Recognition of an HxlR family regulator by an antibody Fv

The target is an HxlR family transcriptional regulator from Euryarchaeota, or possibly one domain of it.

Target sequence: MKNHCKDACLCPITGIIDVVAKKWSVCIVSLLGSYECMRFNEIKRELTGISPKSLSDRLRELHREGLIHKKVYAEVPLRVEYSLTEDGRCLFEALKPLMEWVTERRSTT

Starting Fv: VH: EVQLQQSGAELVKPGASVKLSCKASGYTFTNHNMHWVKQRPGRGLEWIGRILIVLNMIKYNEKFKSKATLTVDKPSSTAYMQLSSLTSEDSAVYYCARFNFYPINALDYWGQGTTLTVSS VL: QAVVTQESALTTSPGETVTLTCRSSTGAVTDDDDPNWVQEKPDHLFTGLIGGTSNRVPGVPARFSGSLIGNKAALTITGAQTEDEAIYFCALQDDKGIVFGGGTKLTVL

This is the structural model for those sequences.
Amino acid sequence: MKNHCKDACLCPITGIIDVVAKKWSVCIVSLLGSYECMRFNEIKRELTGISPKSLSDRLRELHREGLIHKKVYAEVPLRVEYSLTEDGRCLFEALKPLMEWVTERRSTT
Amino acid sequence: EVQLQQSGAELVKPGASVKLSCKASGYTFTNHNMHWVKQRPGRGLEWIGRILIVLNMIKYNEKFKSKATLTVDKPSSTAYMQLSSLTSEDSAVYYCARFNFYPINALDYWGQGTTLTVSS
Amino acid sequence: QAVVTQESALTTSPGETVTLTCRSSTGAVTDDDDPNWVQEKPDHLFTGLIGGTSNRVPGVPARFSGSLIGNKAALTITGAQTEDEAIYFCALQDDKGIVFGGGTKLTVL
Repeated sequence: MKNHCKDACLCPITGIIDVVAKKWSVCIVSLLGSYECMRFNEIKRELTGISPKSLSDRLRELHREGLIHKKVYAEVPLRVEYSLTEDGRCLFEALKPLMEWVTERRSTT
Repeated sequence: EVQLQQSGAELVKPGASVKLSCKASGYTFTNHNMHWVKQRPGRGLEWIGRILIVLNMIKYNEKFKSKATLTVDKPSSTAYMQLSSLTSEDSAVYYCARFNFYPINALDYWGQGTTLTVSS
Repeated sequence: QAVVTQESALTTSPGETVTLTCRSSTGAVTDDDDPNWVQEKPDHLFTGLIGGTSNRVPGVPARFSGSLIGNKAALTITGAQTEDEAIYFCALQDDKGIVFGGGTKLTVL
């Protein structure tokens, strides 16, 4: 018999929670959901305090999970744009209540 | 149609504080940044800062970091800028301007400006 | 601490082509500087013209175009009209924020 009390604190959704729970991932999804499409340096400028490595790692993870598009244009210099996939947009919509709760919590404390 | 309606002219004394408003309409408020810009005659335009409304993240021009405080009220689609410890150097016209990332990457719509006069 | 430099004044005639330029003290202007052009008409009427180097804001007449020329951002008015008499500001963006140029007063005689 599986001990359900032993497993009660575990999230039943793995993989994607590991990506979404990382610092900056929620911010990146929220930016791309609000602003549609952004280049790497635009995202970096808007997310004050993010390192280039952290941004690159988060974008790679989000892309691997099918949450963002990476579009490369053969230009000089090379132009790379990021946007949400349909799944990424669903995640963005799902995050809105959380962001509202966070905002409300700060207002009352 | 996109509109940015700013609050009316202010006449204030040195040392006081003032809170300027910018009411947005005609678009989804959280989908764009709001910027604030100062204009003095012969001095051109100075960028004060911006608020990334979706994340409530603020970036200030270092020159204005101790002078200006940027806030928003999402339910009313209104951006605010409070200016503190006013001096004659703060007498200017102040604008809010919307930044549209994709596909334009532009400060596309501007408010009509609010004239602030600081006089003794 | 970039300094953004524009011509202080230019004079043109109706039907002529005129080009305004925008230089950065820190080096060549690129797309990553997010060049913007803004028009000021009397009294304090500001209108965005161009963003992202060359993207025309909807509703802006087609005679306005933006580009990069010789390490500078450029605003070209092809077939200037008398109502184009105005002050034109460029803006460049970096990690510290936006820096405006001093503005170019365009006179159309």

The site spans helices and adjoining loops. Cys27, Leu31, Tyr35, Cys37, Met38 and Leu47 offer largely nonpolar surface, while Arg39, Glu42, Arg45 and Glu46 form a patch of mixed charge. Binder residues carry the prefix H: or L: for the heavy or light chain, and target residues carry none. Numbering is sequential along each chain and follows no antibody scheme. All structures and outcomes here are computed predictions, untested by experiment.

1. The first variant combines H:F101M and L:D95E, and is predicted to impair binding severely. In the starting design, H:Phe101 of CDR-H3 rests against Tyr35, Met38 and Glu46, while L:Asp95 of CDR-L3 forms a salt bridge with Lys44. The variant has no reliable binding pose. Exchanging a rigid ring for a flexible chain may be costly, but lengthening the acid could also be responsible.

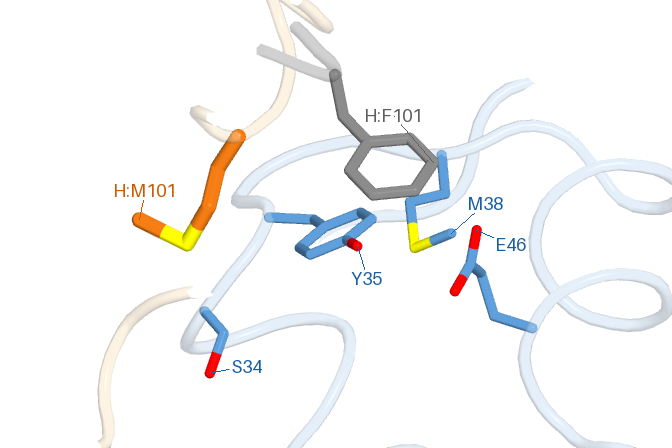
H:F101M beside Tyr35, Met38 and Glu46, with the old side chain gray, the new one orange and target residues blue. Only one of the repeated predictions is pictured each time, with dashes for its possible hydrogen bonds; only those that persist from model to model count as bonds in the text.

2. If the binder undergoes H:Y102S and L:Q93S, the complex is expected to form far less readily. H:Tyr102 in CDR-H3 originally lies against Cys37, and L:Gln93 in CDR-L3 against Arg45. Serine offers much less packing surface at either position, a plausible reason why no convincing complex emerges. The starting sequence remains the working design.

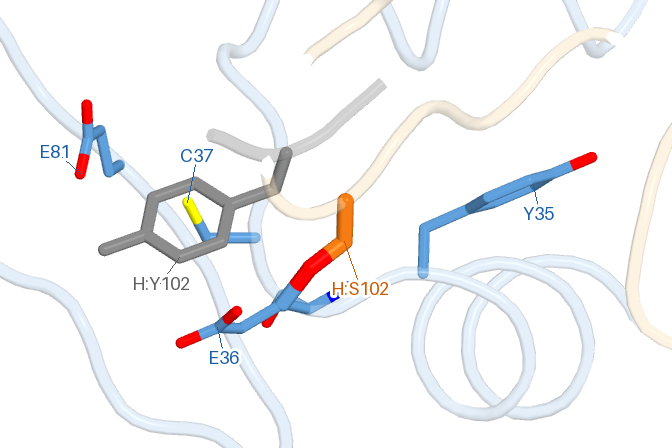
H:Y102S near Tyr35, Glu36 and Cys37.

3. When L:Q93F is introduced, predicted binding improves. Phenylalanine contacts Arg45 as glutamine did, but an aromatic face probably suits arginine better, offering both broad packing and cation–π attraction. Elsewhere, H:Met57 gains contact with Trp24 and Thr48, and H:Asn33 loses its hydrogen bond to Tyr35. This variant becomes the working design.

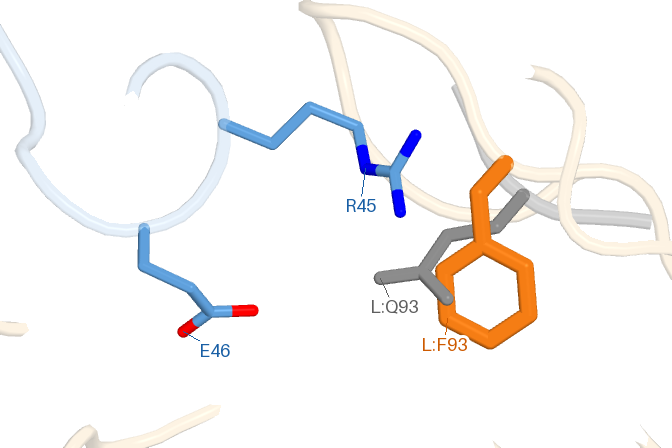
L:Q93F beside Arg45 and Glu46.

4. There is reason to expect that H:F101H with L:F93E makes binding weaker. Histidine keeps the packing on Tyr35, gives up Met38, and hydrogen-bonds to Glu46 instead of simply resting on it. Glutamate still lies along Arg45 but brings a negative charge close to Glu46, so repulsion may contribute. Some CDR-H2 packing is also lost, and neither mutation is kept.

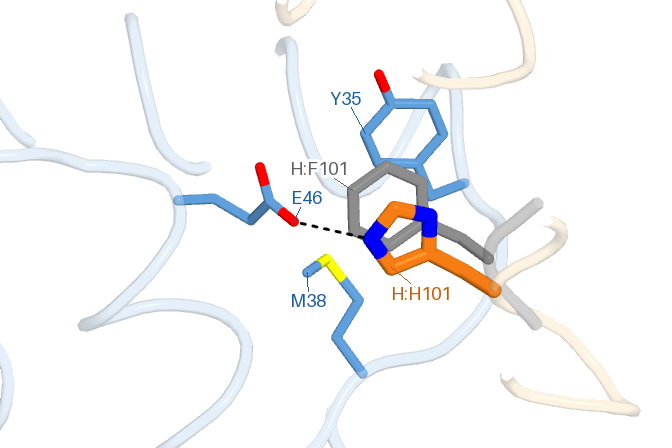
H:F101H among Tyr35, Met38 and Glu46.

5. Assuming the binder acquires H:N105Y, the modelled complex is much less stable. H:Asn105 in CDR-H3 hydrogen-bonds to Glu42, whereas tyrosine merely leans against it. The carboxylate appears to be better served by a compact polar partner than by a bulky ring. H:Arg50 also loses its bond to the Arg45 backbone. Asparagine stays.

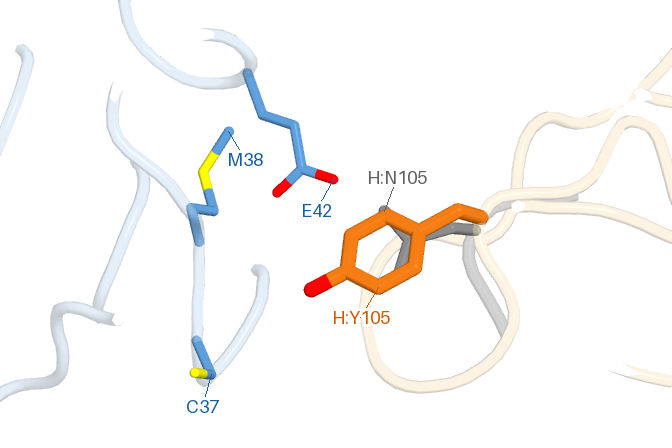
H:N105Y near Cys37, Met38 and Glu42.

6. The pair H:R50A and H:K59W, both in CDR-H2, sharply impairs predicted binding. In the working design, H:Arg50 forms a salt bridge with Glu46 and hydrogen-bonds to Thr48 and the backbone of Arg45 and Glu46. H:Lys59 also bonds to the Arg45 backbone and touches Thr48. The variant cannot be placed with confidence. Alanine can replace none of arginine's polar bonds, which makes it a likely cause, although the bulk of tryptophan may also matter.

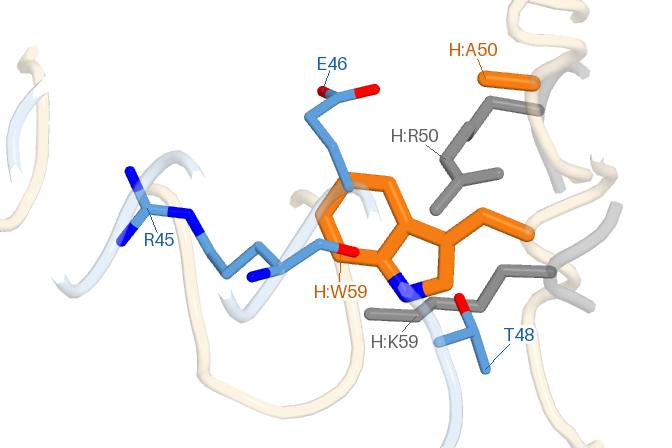
H:R50A and H:K59W beside Arg45, Glu46 and Thr48.

7. If the binder undergoes H:K59R and L:D34Q, the complex is predicted to form much less readily. L:Asp34 in CDR-L1 sits near the like-charged Glu42, but it also makes salt bridges with Arg39 and Arg45. A neutral amide would remove the attraction along with the repulsion. Arginine preserves the charge of H:Lys59 but may fit differently against the Arg45 backbone. No dependable pose is available to separate these effects.

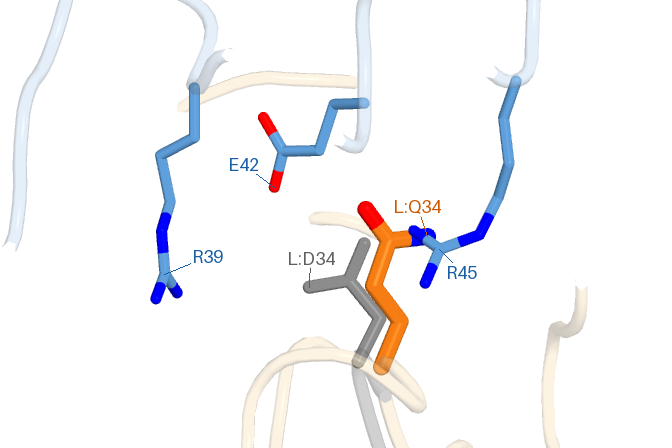
L:D34Q near Arg39, Glu42 and Arg45.

8. When H:I58L and L:F93T enter the working design, predicted binding declines steeply. H:Ile58 in CDR-H2 only grazes Thr48, while L:Phe93 packs against Arg45. The variant finds no well-defined position on the target. Loss of the aromatic face is the more obvious explanation, though leucine could alter the shape of CDR-H2.

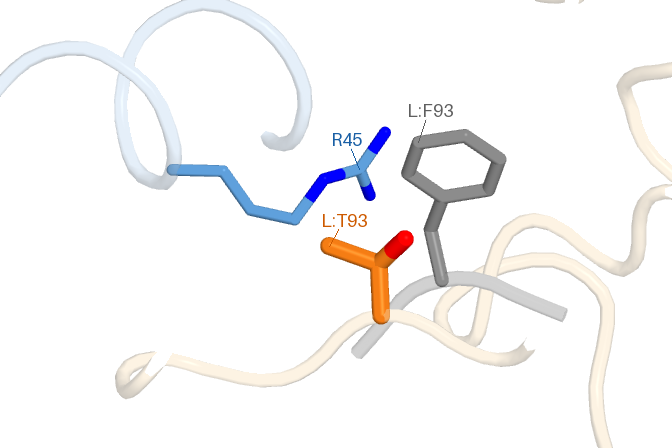
L:F93T beside Arg45.

9. H:Y102L together with L:F93I is expected to make binding far weaker. The original rings lie against Glu36 and Cys37, and against Arg45, respectively. Both replacements are hydrophobic, yet the resulting pose is too uncertain to interpret. This suggests that at one position at least, nonpolar character cannot substitute for a flat ring.

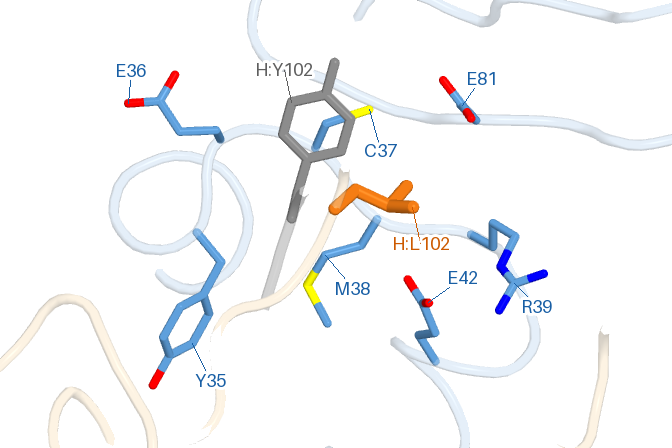
H:Y102L near Tyr35, Glu36, Cys37 and Met38.

10. Assuming the binder acquires H:F101H alone, the computed complex is about as stable as before. Histidine again keeps Tyr35, releases Met38 and hydrogen-bonds to Glu46, so the polar bond may offset the lost packing. By comparison, the decline in variant 4 probably stems from L:F93E. With no clear gain, the working design retains H:Phe101.

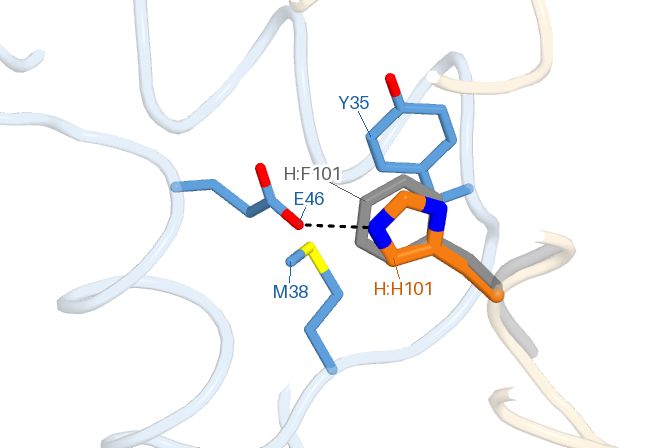
H:F101H beside Tyr35, Met38 and Glu46.

11. Combining H:L55I with H:Y102Q greatly impairs predicted binding. Beforehand, H:Leu55 in CDR-H2 packs against Cys27 and Leu31, and H:Tyr102 against Glu36 and Cys37. Afterwards no trustworthy pose is found. Isoleucine preserves size and hydrophobicity, whereas glutamine removes a ring, so suspicion falls mainly on the latter.

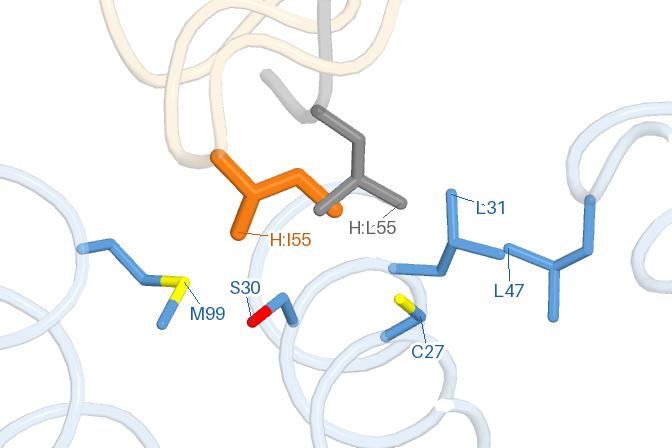
H:L55I near Cys27, Ser30, Leu31 and Leu47.

12. If the binder undergoes H:Y102I and L:D32T, the complex is expected to form far less readily. L:Asp32 in CDR-L1 makes a salt bridge with Arg39, hydrogen-bonds to Asn41 and reaches Arg45 through a backbone hydrogen bond. Threonine cannot supply the charge, and isoleucine lacks the ring that covers Glu36 and Cys37. Either loss could explain why the variant has no credible pose.

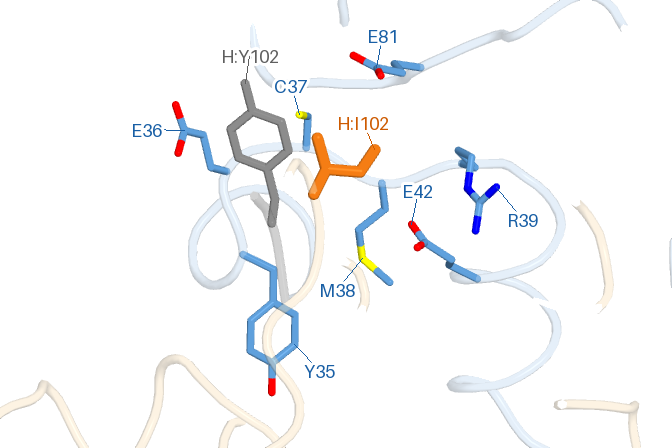
H:Y102I near Tyr35, Glu36, Cys37 and Met38.

13. When H:N33A and H:N56D are introduced, predicted binding improves. Alanine in CDR-H1 gives up the hydrogen bond from H:Asn33 to Glu46 and makes no lasting contact. In CDR-H2, H:Asn56 had no steady partner, but aspartate forms a salt bridge with Arg106. This new charge pair plausibly outweighs the losses, which include bonds from H:Arg50 to Thr48 and the Arg45 backbone, although neither mutation is tested alone. Both join the working design.

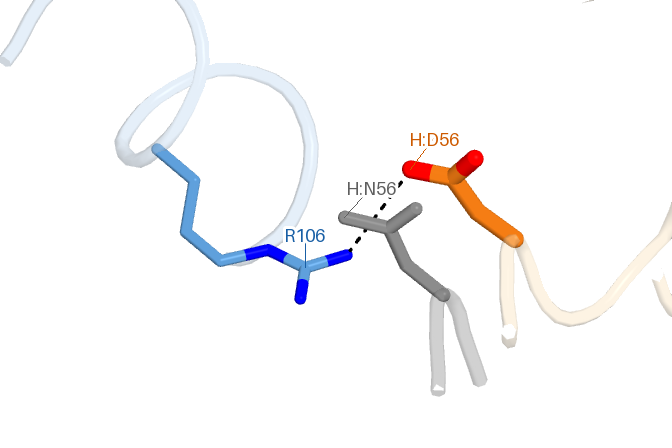
H:N56D beside Arg106.

14. There is reason to expect that H:L55I with H:K59L makes binding stronger. Leucine at H:55 now rests on Ser30 and Leu31, and isoleucine shifts this packing to Cys27 and Leu31. H:Leu59 forfeits the lysine's bond to the Arg45 backbone and just brushes Thr48. H:Val54, H:Met57 and H:Phe101 gain contact with Ser34, Leu47 and Met38, respectively, while H:Leu52 and CDR-L1 lose some contacts. A better nonpolar fit may explain the gain, which belongs to the pair, and both are carried forward. Isoleucine's acceptance here also points toward H:Y102Q as the problem in variant 11.

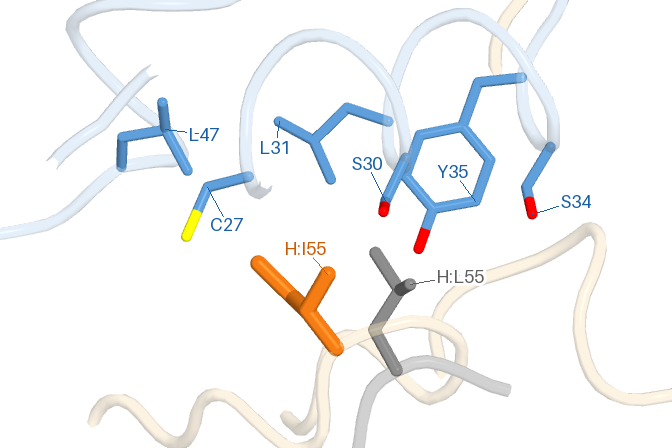
H:L55I near Cys27, Ser30, Leu31 and Leu47.

15. Assuming the binder acquires H:T30N and H:Y102G, the modelled complex is far less stable. H:Thr30 in CDR-H1 only skims Ser34 and Tyr35, and asparagine keeps a faint contact with Tyr35. Glycine replaces the tyrosine's packing on Glu36 and Cys37 with glancing contact at Tyr35 and Cys37. The missing ring, perhaps with added loop flexibility, is the likelier cause. The working design is unchanged.

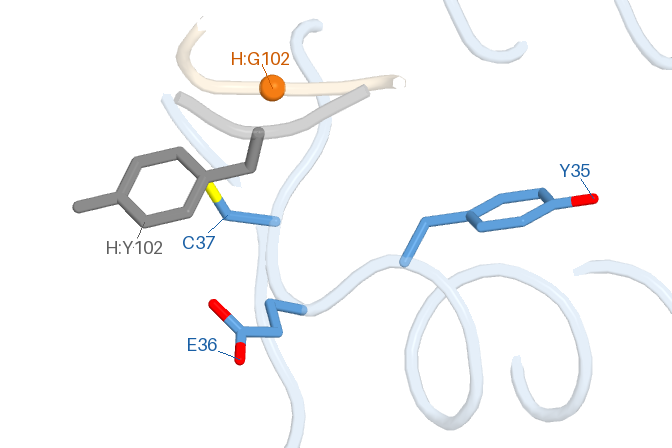
H:Y102G near Tyr35, Glu36 and Cys37.

16. The pair H:T30S and H:F99A strongly impairs predicted binding. Serine keeps threonine's light contact with Ser34 and Tyr35, while alanine loses the marginal contact of H:Phe99, in CDR-H3, with Arg45. These small differences do not explain the result. The phenylalanine may support the loop from within, but that is conjecture. Neither mutation is kept.

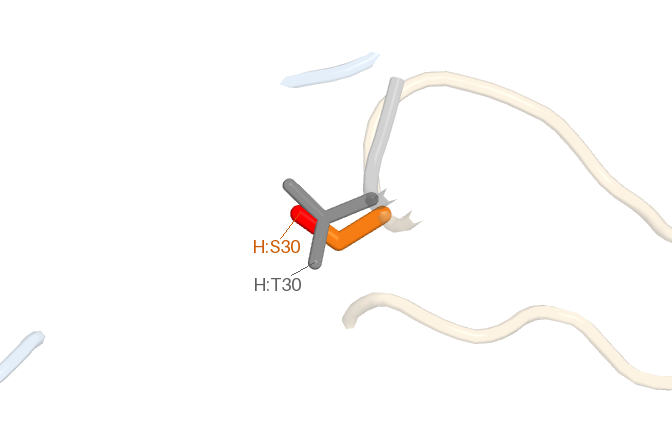
H:T30S, with no target residue close enough to be drawn.

The best design overall is variant 14, which carries H:N33A, H:L55I, H:N56D, H:K59L and L:Q93F. It is predicted to bind far better than the starting Fv, and its interface is modelled with confidence.

Final Fv: VH: EVQLQQSGAELVKPGASVKLSCKASGYTFTNHAMHWVKQRPGRGLEWIGRILIVIDMILYNEKFKSKATLTVDKPSSTAYMQLSSLTSEDSAVYYCARFNFYPINALDYWGQGTTLTVSS VL: QAVVTQESALTTSPGETVTLTCRSSTGAVTDDDDPNWVQEKPDHLFTGLIGGTSNRVPGVPARFSGSLIGNKAALTITGAQTEDEAIYFCALFDDKGIVFGGGTKLTVL

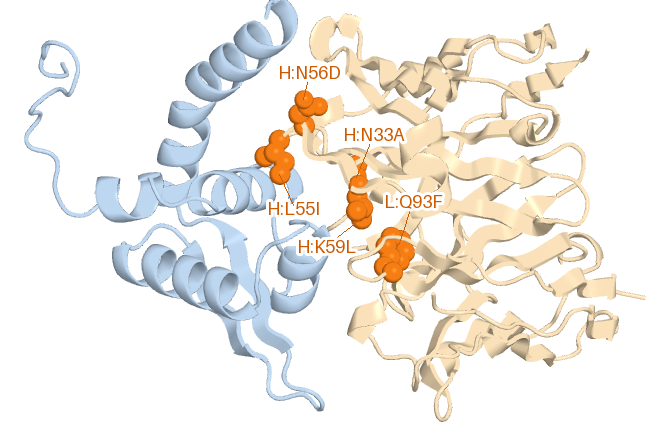
The final complex, with the target pale blue, the binder pale orange and side chains that differ from the start as orange spheres.

Against this target, the predictions favor nonpolar packing combined with well-placed charges. In CDR-H2, aliphatic side chains at H:52, H:54, H:55 and H:57 cover a surface that includes Cys27, Leu31, Tyr35 and Leu47. Rings are favored at L:93 against Arg45, at H:102 against Glu36 and Cys37, and at H:101 against Tyr35, where histidine serves about as well as phenylalanine. Among the polar contacts, H:Arg50 pairs with Glu46, H:Asp56 with Arg106, and the compact H:Asn105 with Glu42, while L:Asp32 and L:Asp34 meet the basic patch of Arg39 and Arg45. The hydrogen bonds from H:33 and H:59 appear dispensable.

The predictions disfavor a bulky ring at H:105 and an acid at L:93, close to Glu46. They also argue against removing the rings at L:93, H:99 or H:102, or the charges at H:50, L:32 or L:34, although these warnings rest on paired mutations and are less certain for any one position.